# Side-chain swaps in a minibinder against S-adenosylmethionine decarboxylase proenzyme

The starting design is a helical minibinder of 77 residues that finds no well-defined position on its target, S-adenosylmethionine decarboxylase proenzyme. All structures and binding effects described here are model predictions, and experiments might show something different.

Target sequence: MDTKHLKVLGLGDPEIMGDATLVRTFMEKLIKEVGMRPLGEPTVHDVPLDLKKLGVAPFEDEGGVTTQIVGYHTLSTSHAAIHTWPLRKEFHLDLYSCRNFDAKQVEEFIKNYFKCTKTKISNLTYATEW

Starting design: GSLSVEEAVERIAQILREAGFEVSEELLEKLRKALEAGDDKELFQAVFEVMYEKNASPEHEFEVTVEVMGALPEFRN

Backbone model:
């Protein structure tokens, strides 16, 4: 059984990327888009970073605190992970599945959800024969 | 999980070192406290602080994040 790997790097709406509730909803909807039944809820964390404390100059104009979102959902046959950087208007998404899915449909769902202006997409198949 | 807290701390430290980040004793203590508490938010905060201090690229940060996420089931039981 082959593993499918979809990797998406996207530029989009920072208000969506920085909202843990909206990212959690995205993860729930993504699983449905790939045709998987959820075994539970995705794990999503908002991670605030104090940019002044960290000394990261380009981000100090954003009020001193930014929130990154990490999310993941592990299923019996699949794995999805996302990490957002709202100050960069950027997110990265990995989706692994041992089941086929319509990559183009999933790509369009992702682009529409985050209101993407640009994306870089890799769609790979790994053979799992030993 | 199948890992003790000490083993989990070293696993995460190894992920960071392989990615090119220094792992201080202060970071190790933060990781230990987060893992002992089962506090994934504090765990990721400690990891992200190191990567932001070194101005890592978003792609590099994501690679580390994915490796830590993949290891979490081994830590949580």
């Amino acid at each position: 059984m082959d593993t499918k790997h979809l990797k998406v790097l996207g530029l989009g709406d920072p208000e969506i990327m920085g909202d843990a509730t909206l990212v959690r909803t995205f993860m729930e909807k993504l699983i449905k888009e790939v045709g998987m039944r959820p075994l539970g809820e995705p794990t999503v964390h908002d991670v605030p970073l104090d940019l002044k404390k960290l000394g990261v100059a380009p981000f100090e104009d954003e009020g001193g605190v930014t929130t990154q979102i990490v999310g993941y959902h592990t299923l019996s046959t699949s794995h999805a992970a996302i990490h957002t950087w709202p100050l960069r208007k950027e997110f990265h998404l990995d989706l692994y599945s041992c089941r086929n899915f319509d990559a183009k449909q999933v790509e369009e769902f992702i682009k529409n959800y985050f209101k993407c202006t640009k994306t870089k997409i890799s769609n790979l198949t790994y053979a799992t024969e030993w | 999980g199948s890992l003790s807290v000490e083993e989990a701390v070293e696993r995460i430290a190894q992920i960071l070192r392989e990615a090119g980040f220094e792992v201080s004793e202060e970071l190790l203590e933060k990781l230990r406290k987060a893992l002992e508490a089962g506090d994934d938010k504090e765990l990721f905060q400690a990891v992200f602080e190191v990567m932001y201090e070194k101005n890592a690229s978003p792609e590099h940060e994501f690679e580390v994040t994915v490796e830590v996420m993949g290891a979490l089931p081994e830590f949580r039981n």

Each mutant is made from the best design so far and compared with it, and its swaps are carried forward only if it improves on that design.

1. For K41H, in helix 3 of the binder, the prediction is weaker binding. A flexible, positively charged side chain gives way to a shorter, mostly neutral ring. Neither version is placed reliably on the target, so contacts cannot explain the loss.

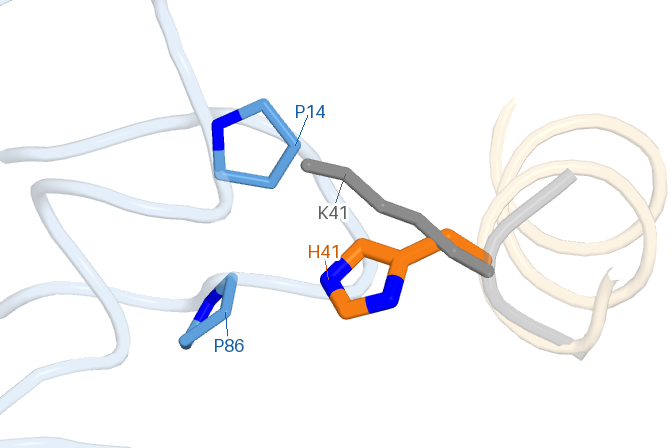
K41H with the old binder laid onto the new pose, showing the old side chain in gray, the new one in orange and target P14 and P86 in blue. In every panel, a dashed line is a polar contact in that particular model; a bond that most other predictions lack is treated as absent in the text.

2. The E53D mutant is predicted to engage the target about as strongly as the starting design does. The swap shortens an acidic side chain in helix 3 while preserving its charge. The binder's position remains uncertain, and E53 stays.

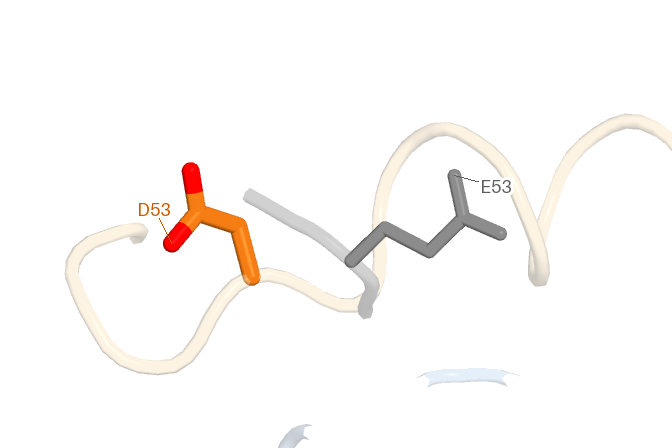
E53D with the old binder laid onto the new pose, and no target residue near enough to draw.

3. The combination of K41F, E61D and F62L impairs modelled binding. It puts an aromatic ring in helix 3, while shortening an acid and removing a ring in helix 4. With no dependable placement before or after, the loss cannot be traced to any one swap.

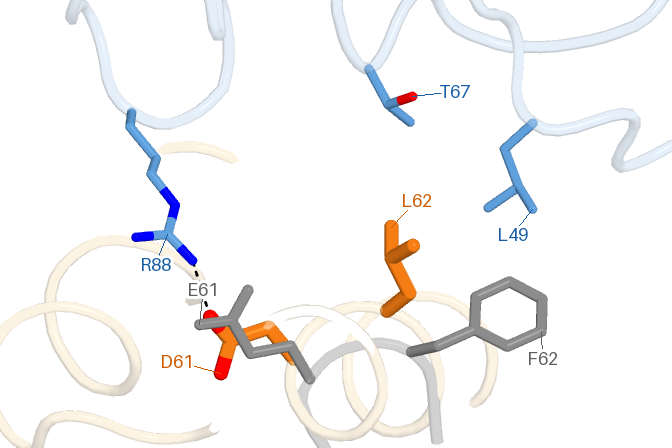
F62L and E61D with target L49, T67 and R88, the old binder laid onto the new pose.

4. The computed outcome of E59Q is essentially no change in binding. An amide replaces an acid of similar size in helix 4, but removing this charge does not settle the binder on the target. The starting design remains the best design so far.

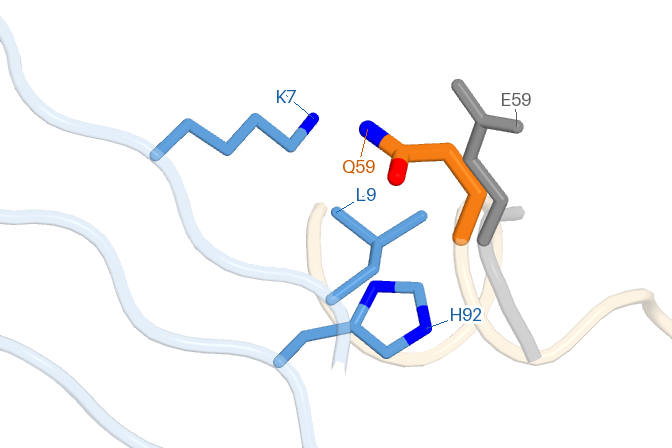
E59Q with target K7, L9 and H92.

5. With D40E in place, the target is predicted to be engaged far better than by the starting design. The binder now takes a defined position, in which E40 of helix 3 hydrogen-bonds to target H45 and Y72 and rests against both rings. Since the charge is unchanged, the likely cause is reach: an extra methylene may bring the carboxylate within range of these partners. E40 is carried forward.

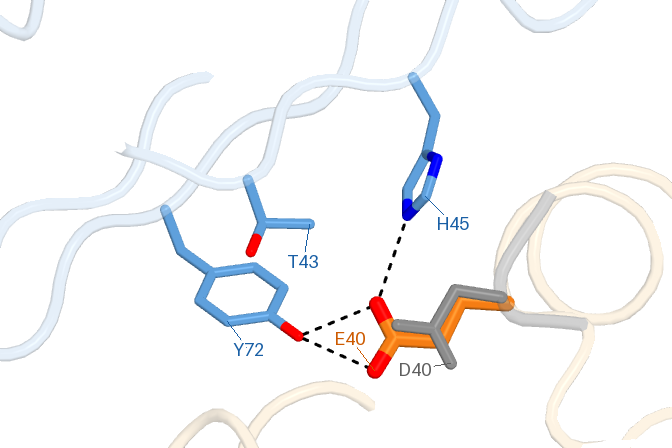
D40E with target T43, H45 and Y72.

6. On computed evidence, E61Q seems to help binding. In helix 4, both the old acid and the new amide lie against target W85 and hydrogen-bond to it. Elsewhere, binder Y52 leaves target L54, and binder F75 loses a backbone hydrogen bond with target T74. The contacts do not explain the gain, although a neutral amide may cost less to bury than a charge. Q61 is kept.

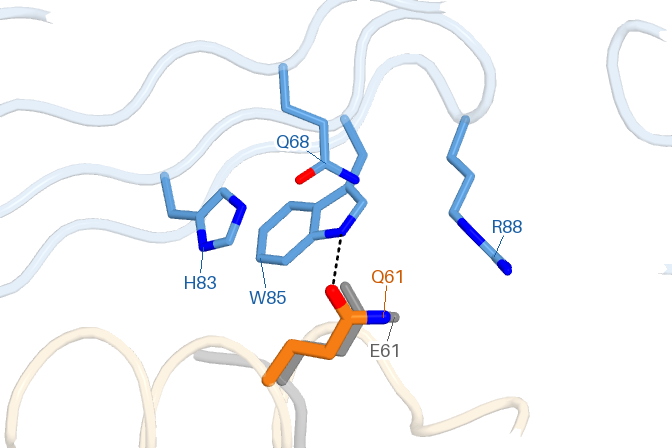
E61Q with target Q68, H83, W85 and R88.

7. For T65M, the prediction is much weaker binding. T65 in helix 4 touches target H83 and hydrogen-bonds to it, whereas methionine contacts target V70 and H83 without that bond. Binder P58 gains contact with target H92, but binder K41 and Q61 lose their hydrogen bonds to target D46 and W85, respectively, and binder F48 leaves target V47. The longer side chain probably disturbs the seating of both helices.

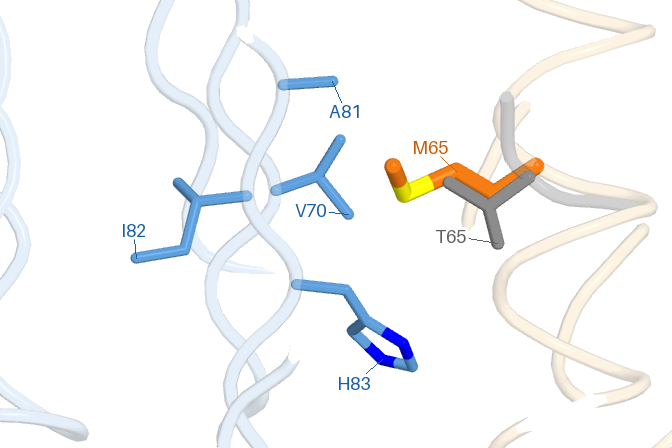
T65M with target V70, A81, I82 and H83.

8. The Q61L mutant is expected to engage the target far less strongly than the best design so far. Leucine, whose side chain cannot hydrogen-bond, gives up target W85 and leans on target H83. Binder T65 loses both its bond and its packing with that histidine, and binder P58 parts from target R88. Taken with E61Q, this suggests that the position suits a polar but uncharged group.

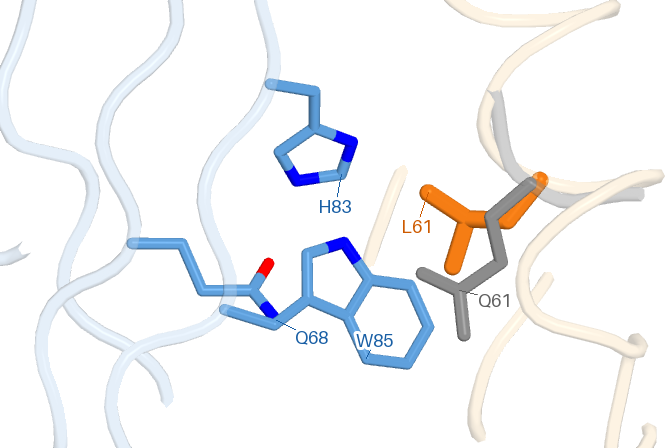
Q61L with target Q68, H83 and W85.

9. T65R severely impairs modelled binding. The threonine bonded to target H83 becomes a long, positively charged residue, and the binder can no longer be placed with confidence. Methionine and arginine differ in charge but both exceed threonine in size, so limited room is a plausible common cause.

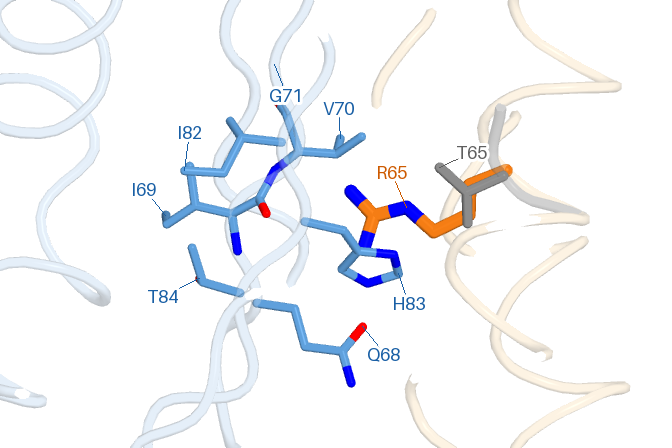
T65R laid onto the earlier design's pose, with target residues including Q68, V70, I82 and H83.

10. The computed outcome of E49D is a large loss of binding. E49 in helix 3 lies against target L54, and with aspartate the complex has no reliable arrangement. The methylenes of glutamate can offer a nonpolar surface to a leucine, and shortening the chain may remove it, though this contact alone hardly explains so large an effect.

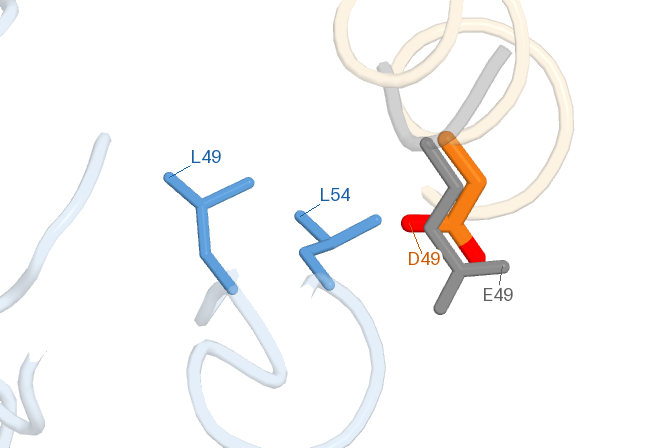
E49D with target L49 and L54.

11. With E53K in place, predicted engagement is better than in the best design so far. E53 in helix 3 rests on target L54, while lysine only grazes target L54 and V56, so closer packing is not the explanation. The reversed charge may suit the surroundings better, which would be consistent with the neutral result of E53D, although that swap was made in a binder with no settled position. K53 is carried forward.

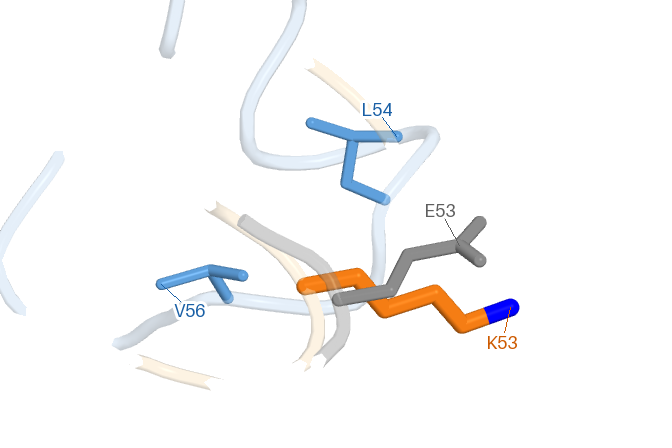
E53K with target L54 and V56.

12. Taken together, F48G, P58V and F75K seem to hurt predicted binding greatly. Beforehand, binder F48 in helix 3 nestles among target V47, L49, V70 and H83. In helix 4, P58 meets target W85, R88 and E90, while F75 touches target Y72 and H79 and shows a backbone hydrogen bond with target T74. The mutant has no defined position. Removing the F48 ring from a largely hydrophobic patch is a plausible cause, but none of these swaps is tested alone.

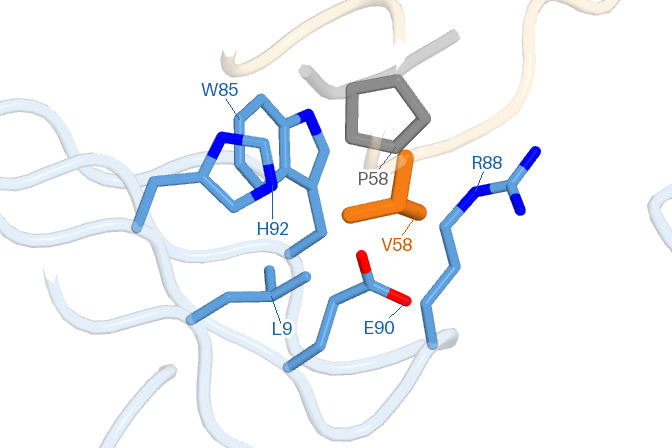
P58V with target L9, W85, R88, E90 and H92.

13. For K41R, E49I and N55I together, the prediction is much weaker binding. R41 keeps the lysine's salt bridge to target D46 and hydrogen bond to its backbone, while its packing shifts to target P48. I49 still meets target L54, and binder loop residue 55 trades a faint contact with target R88 for packing against target F59. Binder E40 and T65 no longer pack against target Y72 and H83, respectively. The binder may sit less well overall, but the responsible swap is unclear.

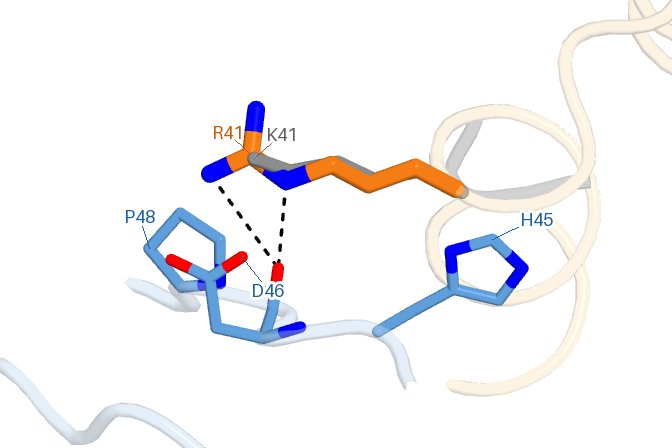
K41R with target H45, D46 and P48.

14. The mutant bearing F44Q, V66L and M69Y is predicted to engage the target far less strongly than the best design so far. Before the swaps, F44 in helix 3 covers target H45 and V70, while in helix 4, V66 brushes target A81 and D94, and M69 lies on target Y72 and A81. Afterwards the placement is uncertain. Lost aromatic packing, crowding by the larger residues, or both could be responsible.

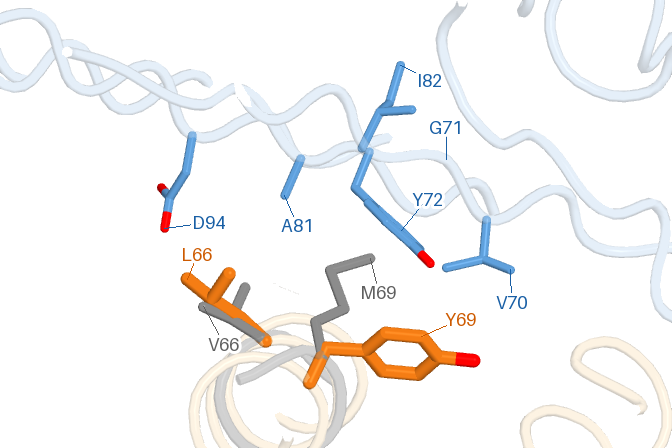
M69Y and V66L laid onto the earlier design's pose, with target V70, G71, Y72, A81, I82 and D94.

15. The combination of K41R, E59S and A71V improves modelled binding. R41 retains the salt bridge and backbone hydrogen bond to target D46, without the lysine's packing. In helix 4, E59 rests on target H92, whereas serine only skims target L9 and H92, and neither residue at binder position 71 touches the target consistently. Binder E40 and F75 lose packing with target Y72, and F75 also with target H79. These contacts do not account for the gain, and no single swap can be credited. All three are kept.

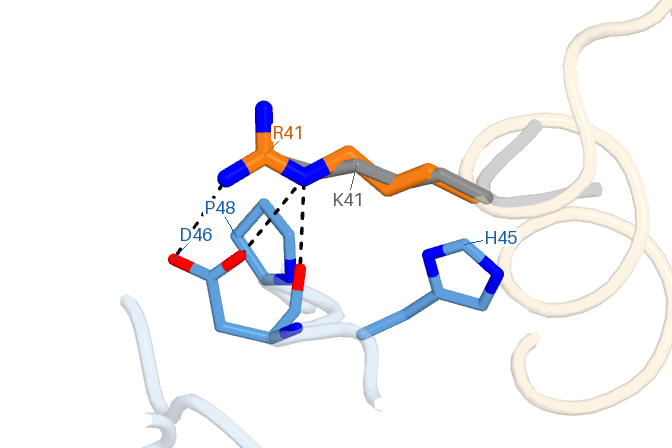
K41R with target H45, D46 and P48.

16. The computed outcome of Q45A is a loss of binding. Binder Q45 in helix 3 lies along target V47 and hydrogen-bonds to the backbone of target P48. Alanine scarcely reaches target V47 and L49, and binder Y52 loses contact with target V56. Glutamine's length and its amide may both contribute.

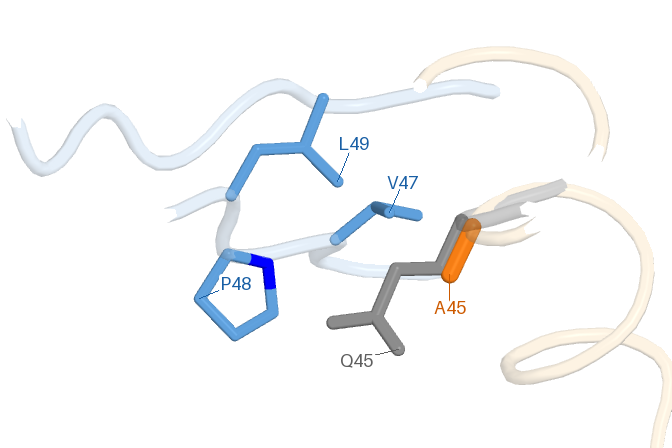
Q45A with target V47, P48 and L49.

17. With Q45I in place, predicted engagement is far worse than in the best design so far. Isoleucine contacts target V47 and P48 but cannot form glutamine's hydrogen bond. Binder R41 and M69 gain packing with target P48 and V70, respectively, yet this does not compensate. Since alanine also lacks the bond and suffers less, branched nonpolar bulk beside the target's backbone may carry a cost of its own. Q45 stays.

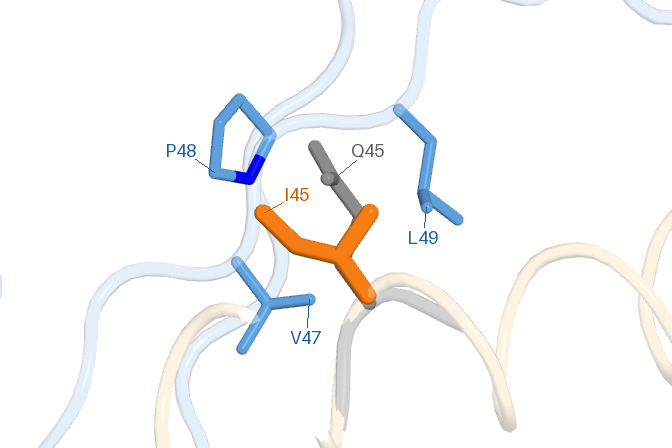
Q45I with target V47, P48 and L49.

The best design overall is mutant 15, which carries D40E, K41R, E53K, E59S, E61Q and A71V. It is predicted to bind far better than the starting design, through a confidently modelled interface.

Final design: GSLSVEEAVERIAQILREAGFEVSEELLEKLRKALEAGDERELFQAVFEVMYKKNASPSHQFEVTVEVMGVLPEFRN

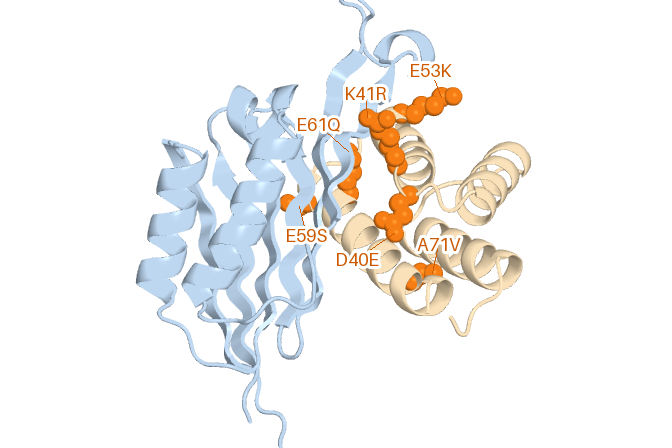
The whole final complex, with the target in pale blue, the binder in pale orange and the side chains that differ from the start as orange spheres.

The predictions favor a binder that presents helices 3 and 4 to the target's strands and the neighboring helical residues. Aromatic side chains supply much of the packing: binder F44 on target H45 and V70, binder F48 on target V47, L49, V70 and H83, binder Y52 on target L49, L51 and V56, and binder F62 across target A81 to H83 and H92 to D94. Binder P58 sits by target W85, and binder M69 and L72 meet target Y72. Support for these residues comes from the modelled structure and, for some, from combined swaps, so their individual weights are unknown.

Single swaps define the polar positions more clearly. In the binder, the predictions favor glutamate at 40 to reach target H45 and Y72, glutamine at 45 for the backbone of target P48, a neutral amide at 61 for target W85, and a small hydroxyl-bearing residue at 65 for target H83. They also prefer glutamate to aspartate at 49 and lysine to glutamate at 53, while either lysine or arginine at 41 pairs with target D46. They disfavor shortening the acids at 40 and 49, placing long side chains at 65, and exchanging the hydrogen-bonding groups at 45, 61 or 65 for nonpolar ones, even where the exchange adds packing.